The surface of the curli assembly component CsgE that this nanobody covers is formed by a long helix, a second helical stretch and the loop that follows that stretch. Hydrophobic side chains occupy the middle of the patch, with charged ones around them. All complex structures described here are predictions, and effects on binding are estimated from them rather than measured.

Target sequence: MFTGRRSPAKWLFILFLLAPALIPGTASSQSSDIELSGLVLDRTITRFGKDFFFYYTSYWRDIPDTEGLTVVIHEQVYPQAGTRLWVEIEQETIFQTYFGRRHSDVKKVAEQAILISLDRVADLKARAVADSILQQLQ

Starting binder sequence: QVQLQESGGGLVQAGGSLRLSCAGSGRTFSFRIMAWFRQAPGKEREFVSSITLIGKNTVYRDSVKGRFTIARDNAANAVYLQMNSLKPEDTAVYYCAALDSSTLPTYWGQGTQVTVSS

Numbering is sequential along each chain, not an antibody scheme. At the start, binder I33, F37, F47, V59, L99 and T106 cover target Y59, P64, L115, I116 and L118. Binder R32, E44, R45 and R61 form salt bridges with target D119, K107, E111 and D62, respectively. Each trial is built on, and compared with, the best design so far, called the template.

Trial 1, I33A+N57F, scores far below the starting design. In the template, I33 of CDR1 rests against target L118 and D119, and N57 of CDR2 against target A122. The variant cannot be placed reliably on the target. Alanine may leave a gap or phenylalanine may crowd the helix, but the pair does not separate these possibilities.

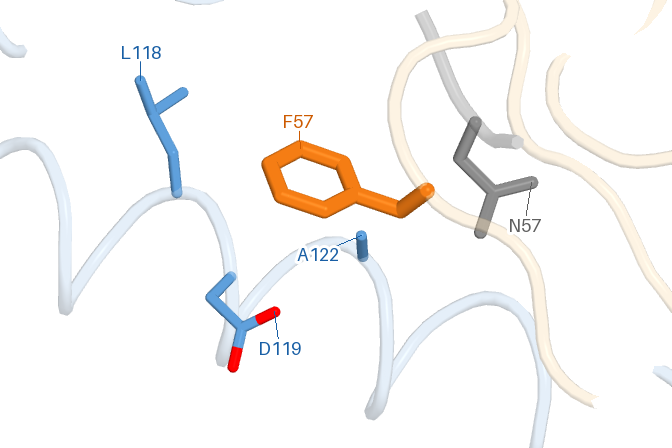
N57F is shown with target L118, D119 and A122, with the old side chain gray, the new one orange and target residues blue. Throughout, dashed lines are the polar contacts of just the one model drawn; the text follows the consensus of the predictions, so the two can differ.

In trial 2, S50L+V59I, computed binding drops sharply. Binder S50 only grazes target L118, while its CDR2 neighbor V59 lies against target P64 and L118. Both replacements are larger and might overfill this space, although no dependable complex is available to show it.

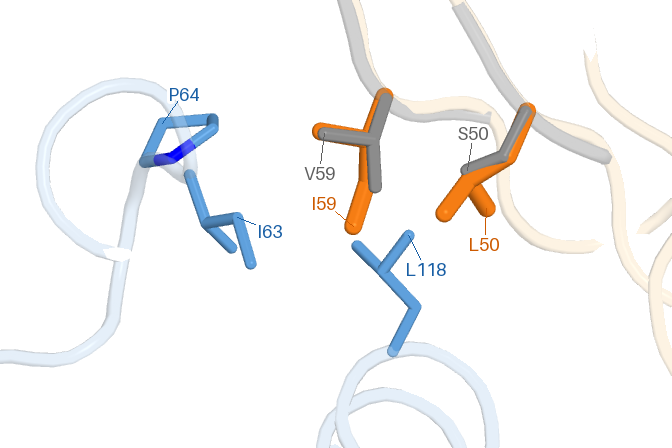
S50L+V59I is overlaid on the template's pose beside target I63, P64 and L118.

Trial 3, L99H+L104F, is predicted to weaken binding greatly. In CDR3, L99 contacts target I116 and L104 makes a backbone hydrogen bond to target Q112. The new contacts are uncertain, but polar histidine is plausibly a poorer partner for isoleucine than leucine is.

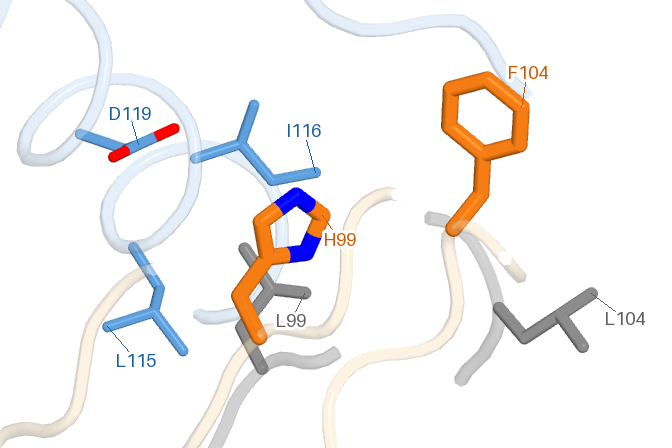
L99H+L104F is shown near target L115, I116 and D119.

With L99R+T103D in trial 4, computed binding goes far down. Arginine brings a charge to the binder position facing hydrophobic target I116, and aspartate adds another where T103 has no consistent contact. The variant finds no convincing placement, which again fits a preference for leucine at position 99 without isolating it.

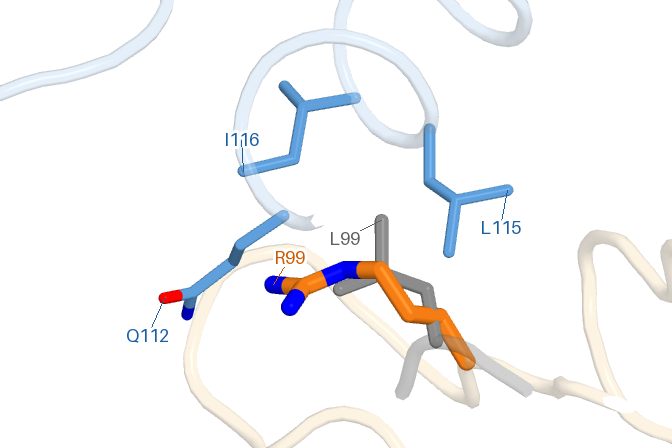
L99R is shown with target Q112, L115 and I116.

Trial 5, F29V+I33G, falls far below the template. Binder F29 has no regular partner on the target, whereas glycine at 33 removes the side chain covering target L118 and D119. Lost packing or a looser CDR1 could be responsible, but the modelled complex is too uncertain to tell.

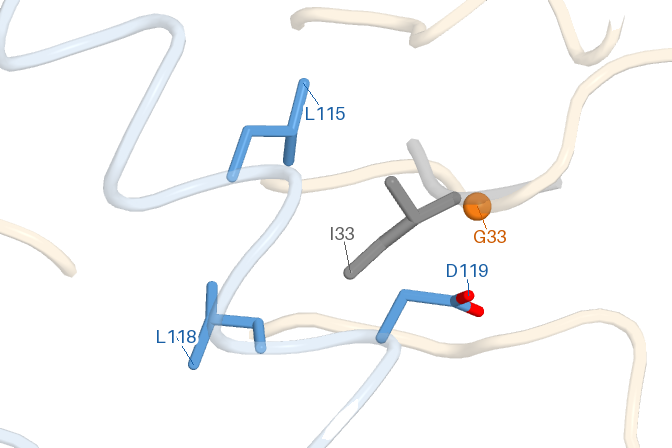
I33G is shown with target L115, L118 and D119.

For trial 6, I33Y+N57Q, the prediction is much weaker binding. Tyrosine puts a large ring with a polar tip where isoleucine meets target L118 and D119, and glutamine lengthens the side chain beside target A122. With no trustworthy structure, crowding against the helix remains an inference.

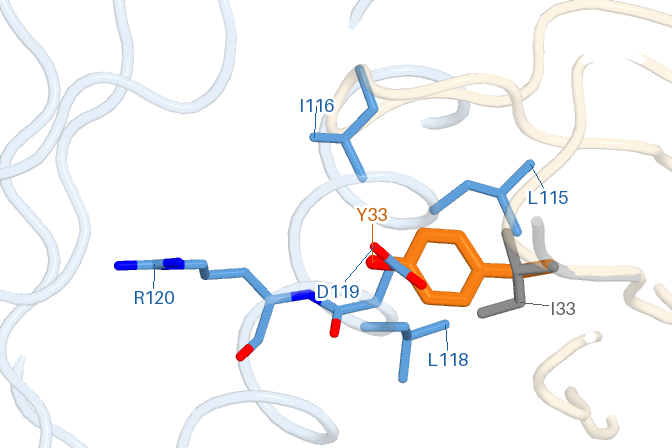
I33Y is overlaid on the template's pose with target L115, I116, L118, D119 and R120.

Trial 7, I33L+V59F, scores above the template. Binder L33 keeps the contacts with target L118 and D119 and also reaches L115. Binder F59 retains target P64 and exchanges L118 for A122, spanning loop and helix. In the framework, F37 gains target I114 and L118, while E46 comes near the similarly charged target D62. Broader hydrophobic packing probably outweighs that repulsion, and both edits enter the template.

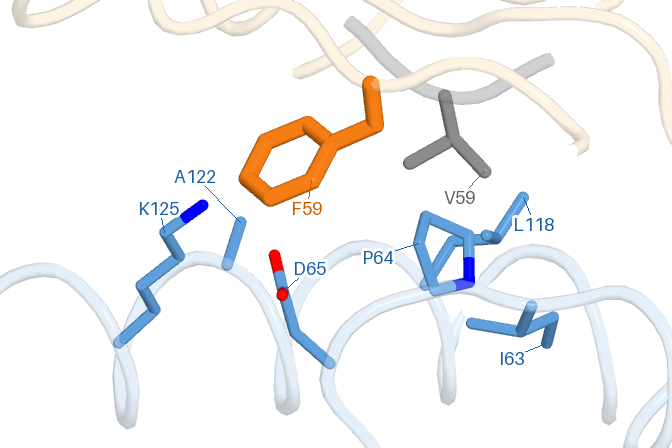
V59F is shown with target I63, P64, D65, L118, A122 and K125.

In trial 8, S50F+A98L sends computed binding steeply down. The binder's S50 and A98 just brush target L118 and L115, respectively. Larger hydrophobic residues yield no reliable complex, suggesting that a light contact need not mean there is room to fill.

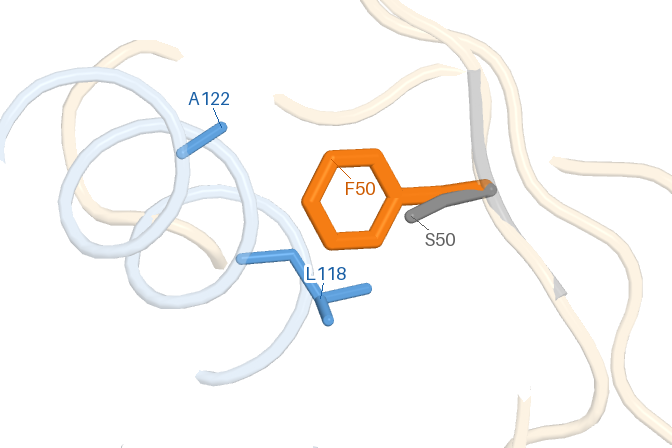
S50F is overlaid on the template's pose near target L118 and A122.

Trial 9, S50T+A97Y, is predicted to weaken binding severely. A97 of CDR3 sits against target L115, where a tyrosine ring may not fit, and threonine adds a methyl branch near target L118. The variant's contacts cannot be established, so neither edit can be singled out.

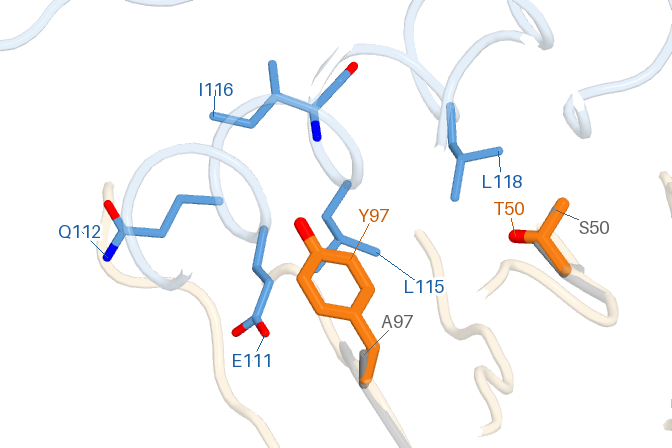
S50T+A97Y is overlaid on the template's pose with target E111, Q112, L115, I116 and L118.

F59M+A98K, in trial 10, scores far below the template. Flexible methionine replaces the ring between target P64 and A122, and lysine introduces a long, charged side chain near target L115. Either could disturb the hydrophobic patch, and the model settles on no credible arrangement.

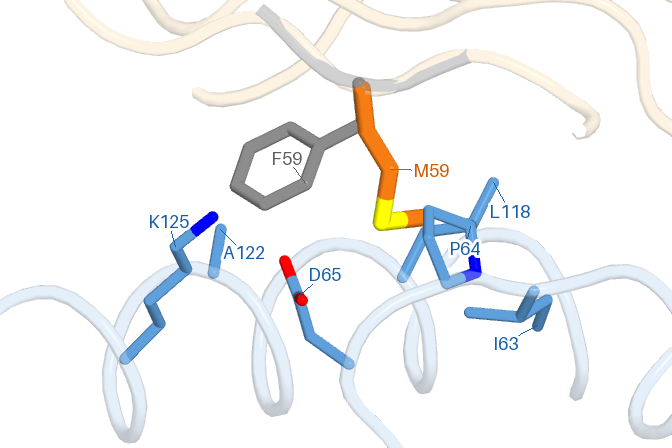
F59M is overlaid on the template's pose with target I63, P64, D65, L118, A122 and K125.

In trial 11, F59V+T106V, computed binding goes down. Binder V59 still touches target P64 but does not reach A122, while V106 in CDR3 keeps threonine's contacts with target Q112 and L115. Elsewhere, binder F37 loses target I114 and binder A97 loses target L115. Thinner packing along the helix is a likely explanation.

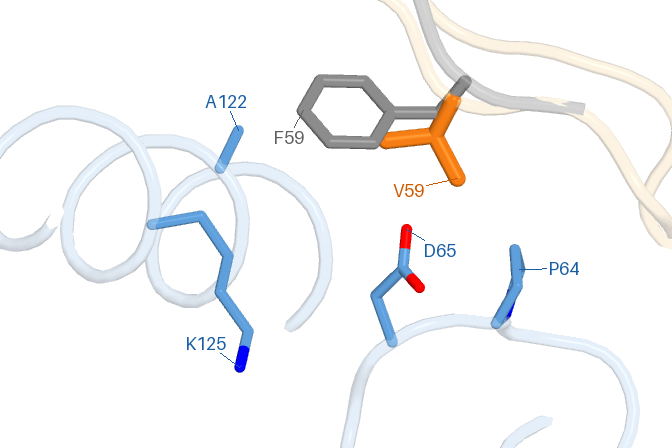
F59V is shown with target P64, D65, A122 and K125.

Trial 12, R32S+L104V, brings a large fall in computed binding. R32 of CDR1 lies along target D119 and forms a salt bridge that serine cannot make, whereas binder L104 in this template only skims target I116. The lost charge pair is the more obvious suspect, though the edits come together and the variant's placement is uncertain.

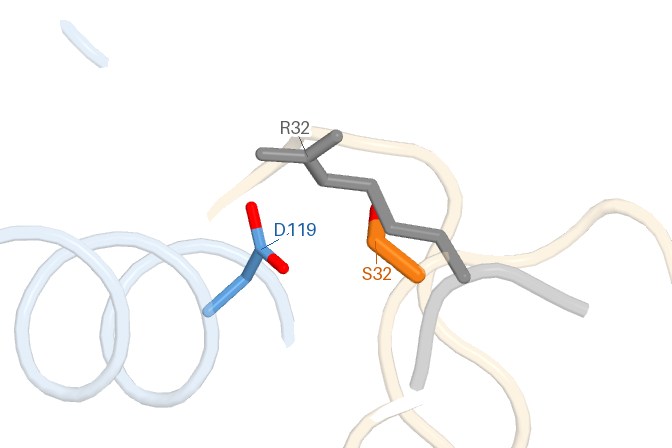
R32S is overlaid on the template's pose beside target D119.

Trial 13, F59Y+T106V, scores far below the template. Tyrosine adds a hydroxyl to the ring that meets target P64 and A122, and no dependable complex results. Trial 11 has the same valine facing target Q112 and L115 and loses less, so the additional decline belongs to tyrosine in place of valine at binder position 59. Its hydroxyl may lack space or a hydrogen-bond partner.

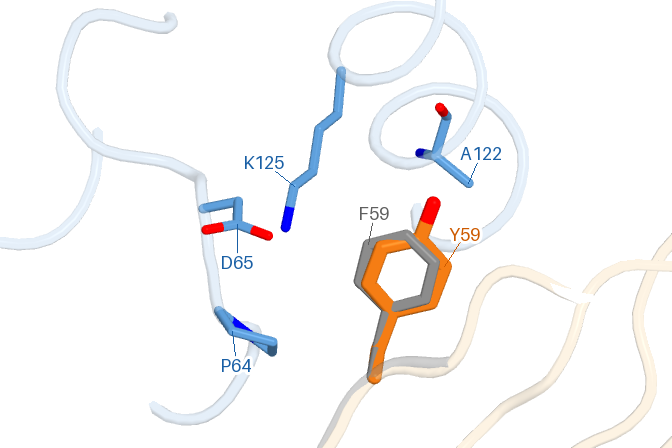
F59Y is overlaid on the template's pose with target P64, D65, A122 and K125.

In trial 14, A97G+L99Y is predicted to weaken binding greatly. Glycine removes the methyl group touching target L115, and tyrosine replaces a leucine now nestled among target L115, I116 and D119. The new geometry is unresolved, but these CDR3 positions may need closely matched side chain sizes.

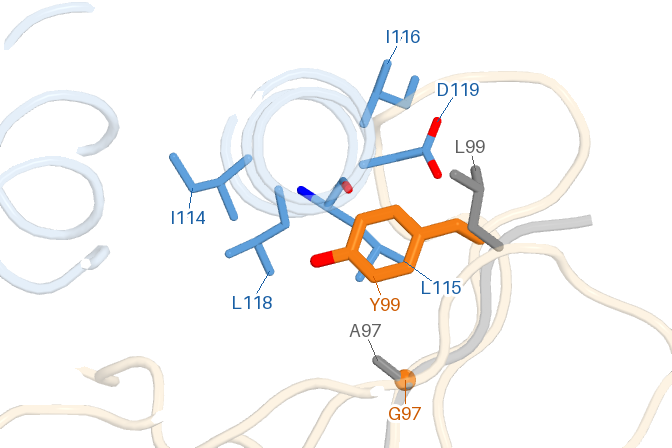
A97G+L99Y is overlaid on the template's pose with target I114, L115, I116, L118 and D119.

Trial 15, F59V+S102V, lowers computed binding. Binder position 59 again keeps target P64 and loses A122. V102 in CDR3 lightly touches target I116, where serine has no lasting contact, and framework W108 gains target L115. These additions apparently do not make up for the missing ring.

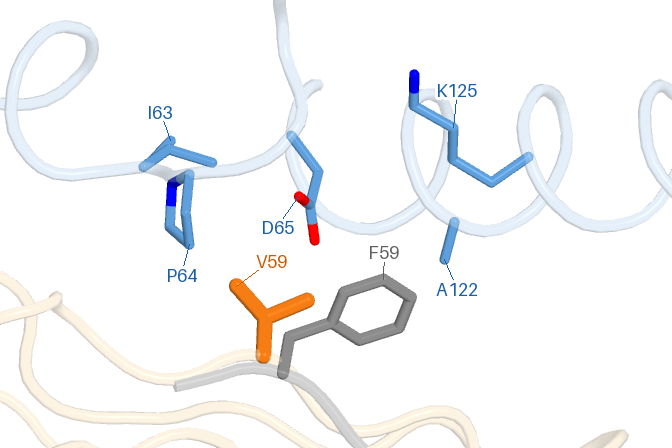
F59V is shown with target I63, P64, D65, A122 and K125.

With F29V+P105A in trial 16, computed binding goes far up. Neither binder position contacts the target consistently, before or after. Binder F59 gains target V121 and binder F37 loses target L118, which hardly explains so large a change. An indirect effect on the shape of CDR1 or CDR3 is possible. Both edits are carried forward, and the presence of F29V here casts suspicion on I33G in trial 5.

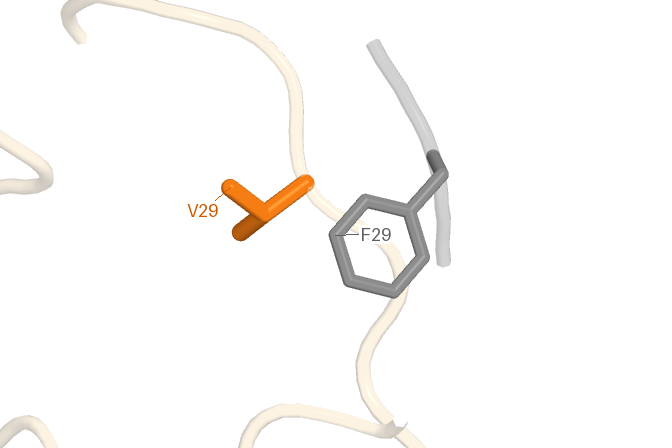
F29V is shown with the old binder overlaid on the new pose and no target residue close enough to draw.

Trial 17 repeats F59V+T106V and scores about level with the new template. Binder V59 keeps target P64 but gives up V121 and A122, and V106 retains target Q112 and L115. Binder F37 and A97 lose target I114 and L115, respectively, and binder E44 loses its salt bridge to target K107. In return, binder L104 gains a backbone hydrogen bond to target Q112 and packing against I116, while binder W108 hydrogen-bonds to target E111. These gains may offset the losses, suggesting that the cost of this pair depends on the surrounding sequence. The template is unchanged.

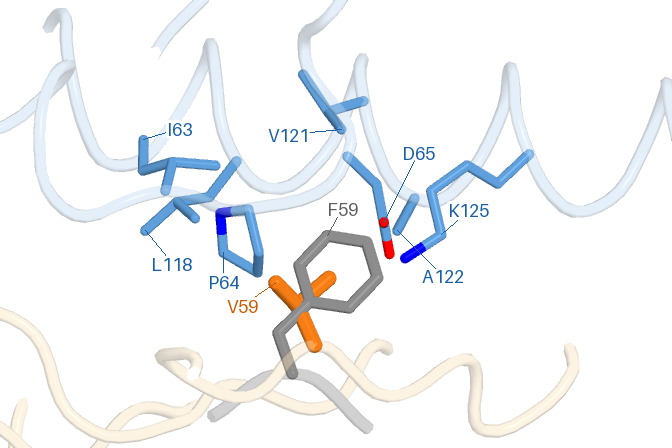
F59V is shown with target I63, P64, D65, L118, V121, A122 and K125.

Trial 18, A35S+N57L, is predicted to strengthen binding. Binder N57 only grazes target A122 and A126, whereas leucine rests against A126, a suitable nonpolar partner. S35 in CDR1 keeps alanine's light touch on target L115 and adds one on L118. Framework F47 gains target I63 and P64, while binder F59 loses target V121. Better coverage of helix and loop may account for the result, and both edits are kept.

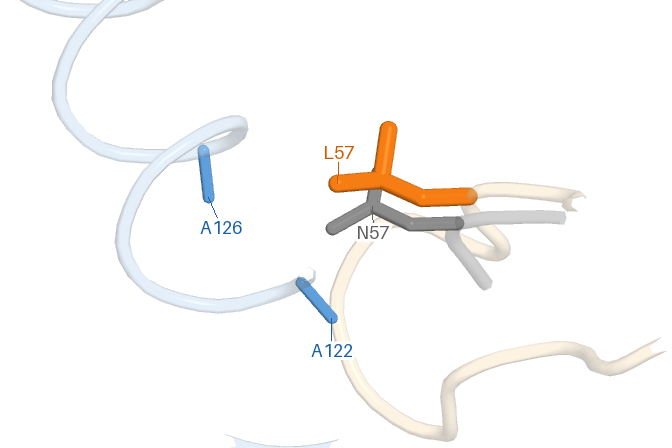
N57L is shown with target A122 and A126.

The best design overall comes from trial 18 and carries F29V+I33L+A35S+N57L+V59F+P105A. It scores far above the starting design, and its interface is predicted with confidence.

Final binder sequence: QVQLQESGGGLVQAGGSLRLSCAGSGRTVSFRLMSWFRQAPGKEREFVSSITLIGKLTFYRDSVKGRFTIARDNAANAVYLQMNSLKPEDTAVYYCAALDSSTLATYWGQGTQVTVSS

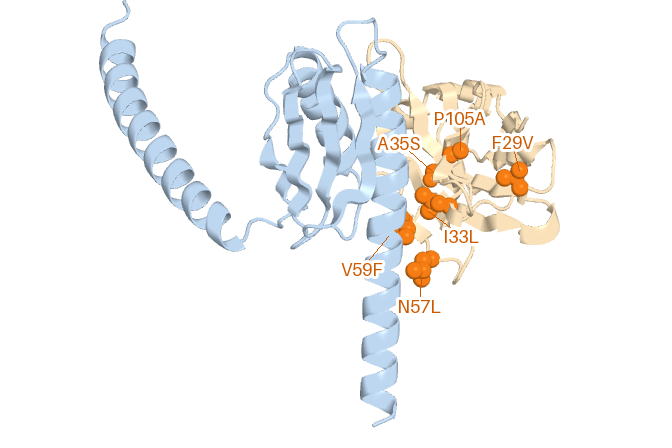
The whole final complex is shown with the target pale blue, the binder pale orange and the side chains that differ from the start as orange spheres.

The predictions favor a closely fitted hydrophobic face over target L115, I116 and L118, supplied by binder L33, F37, F47, A97 and L99 together with T106. Phenylalanine at binder position 59 links target P64 to A122 and K125, although a valine variant keeps pace in one background, and leucine at 57 extends coverage to target A126. Around this core, binder R32, E44, R45 and R61 pair with target D119, K107, E111 and D62, and binder W108 lies against target E111. The framework positions are untested, so their roles rest on modelled contacts alone. Away from the contact surface, binder V29 and A105 are favored as a pair. Judging from paired edits, the changes to avoid in the binder are tiny residues or tyrosine at 33, added bulk at 50 or 98, glycine or tyrosine at 97, histidine, arginine or tyrosine at 99, tyrosine and possibly methionine at 59, and loss of the positive charge at 32.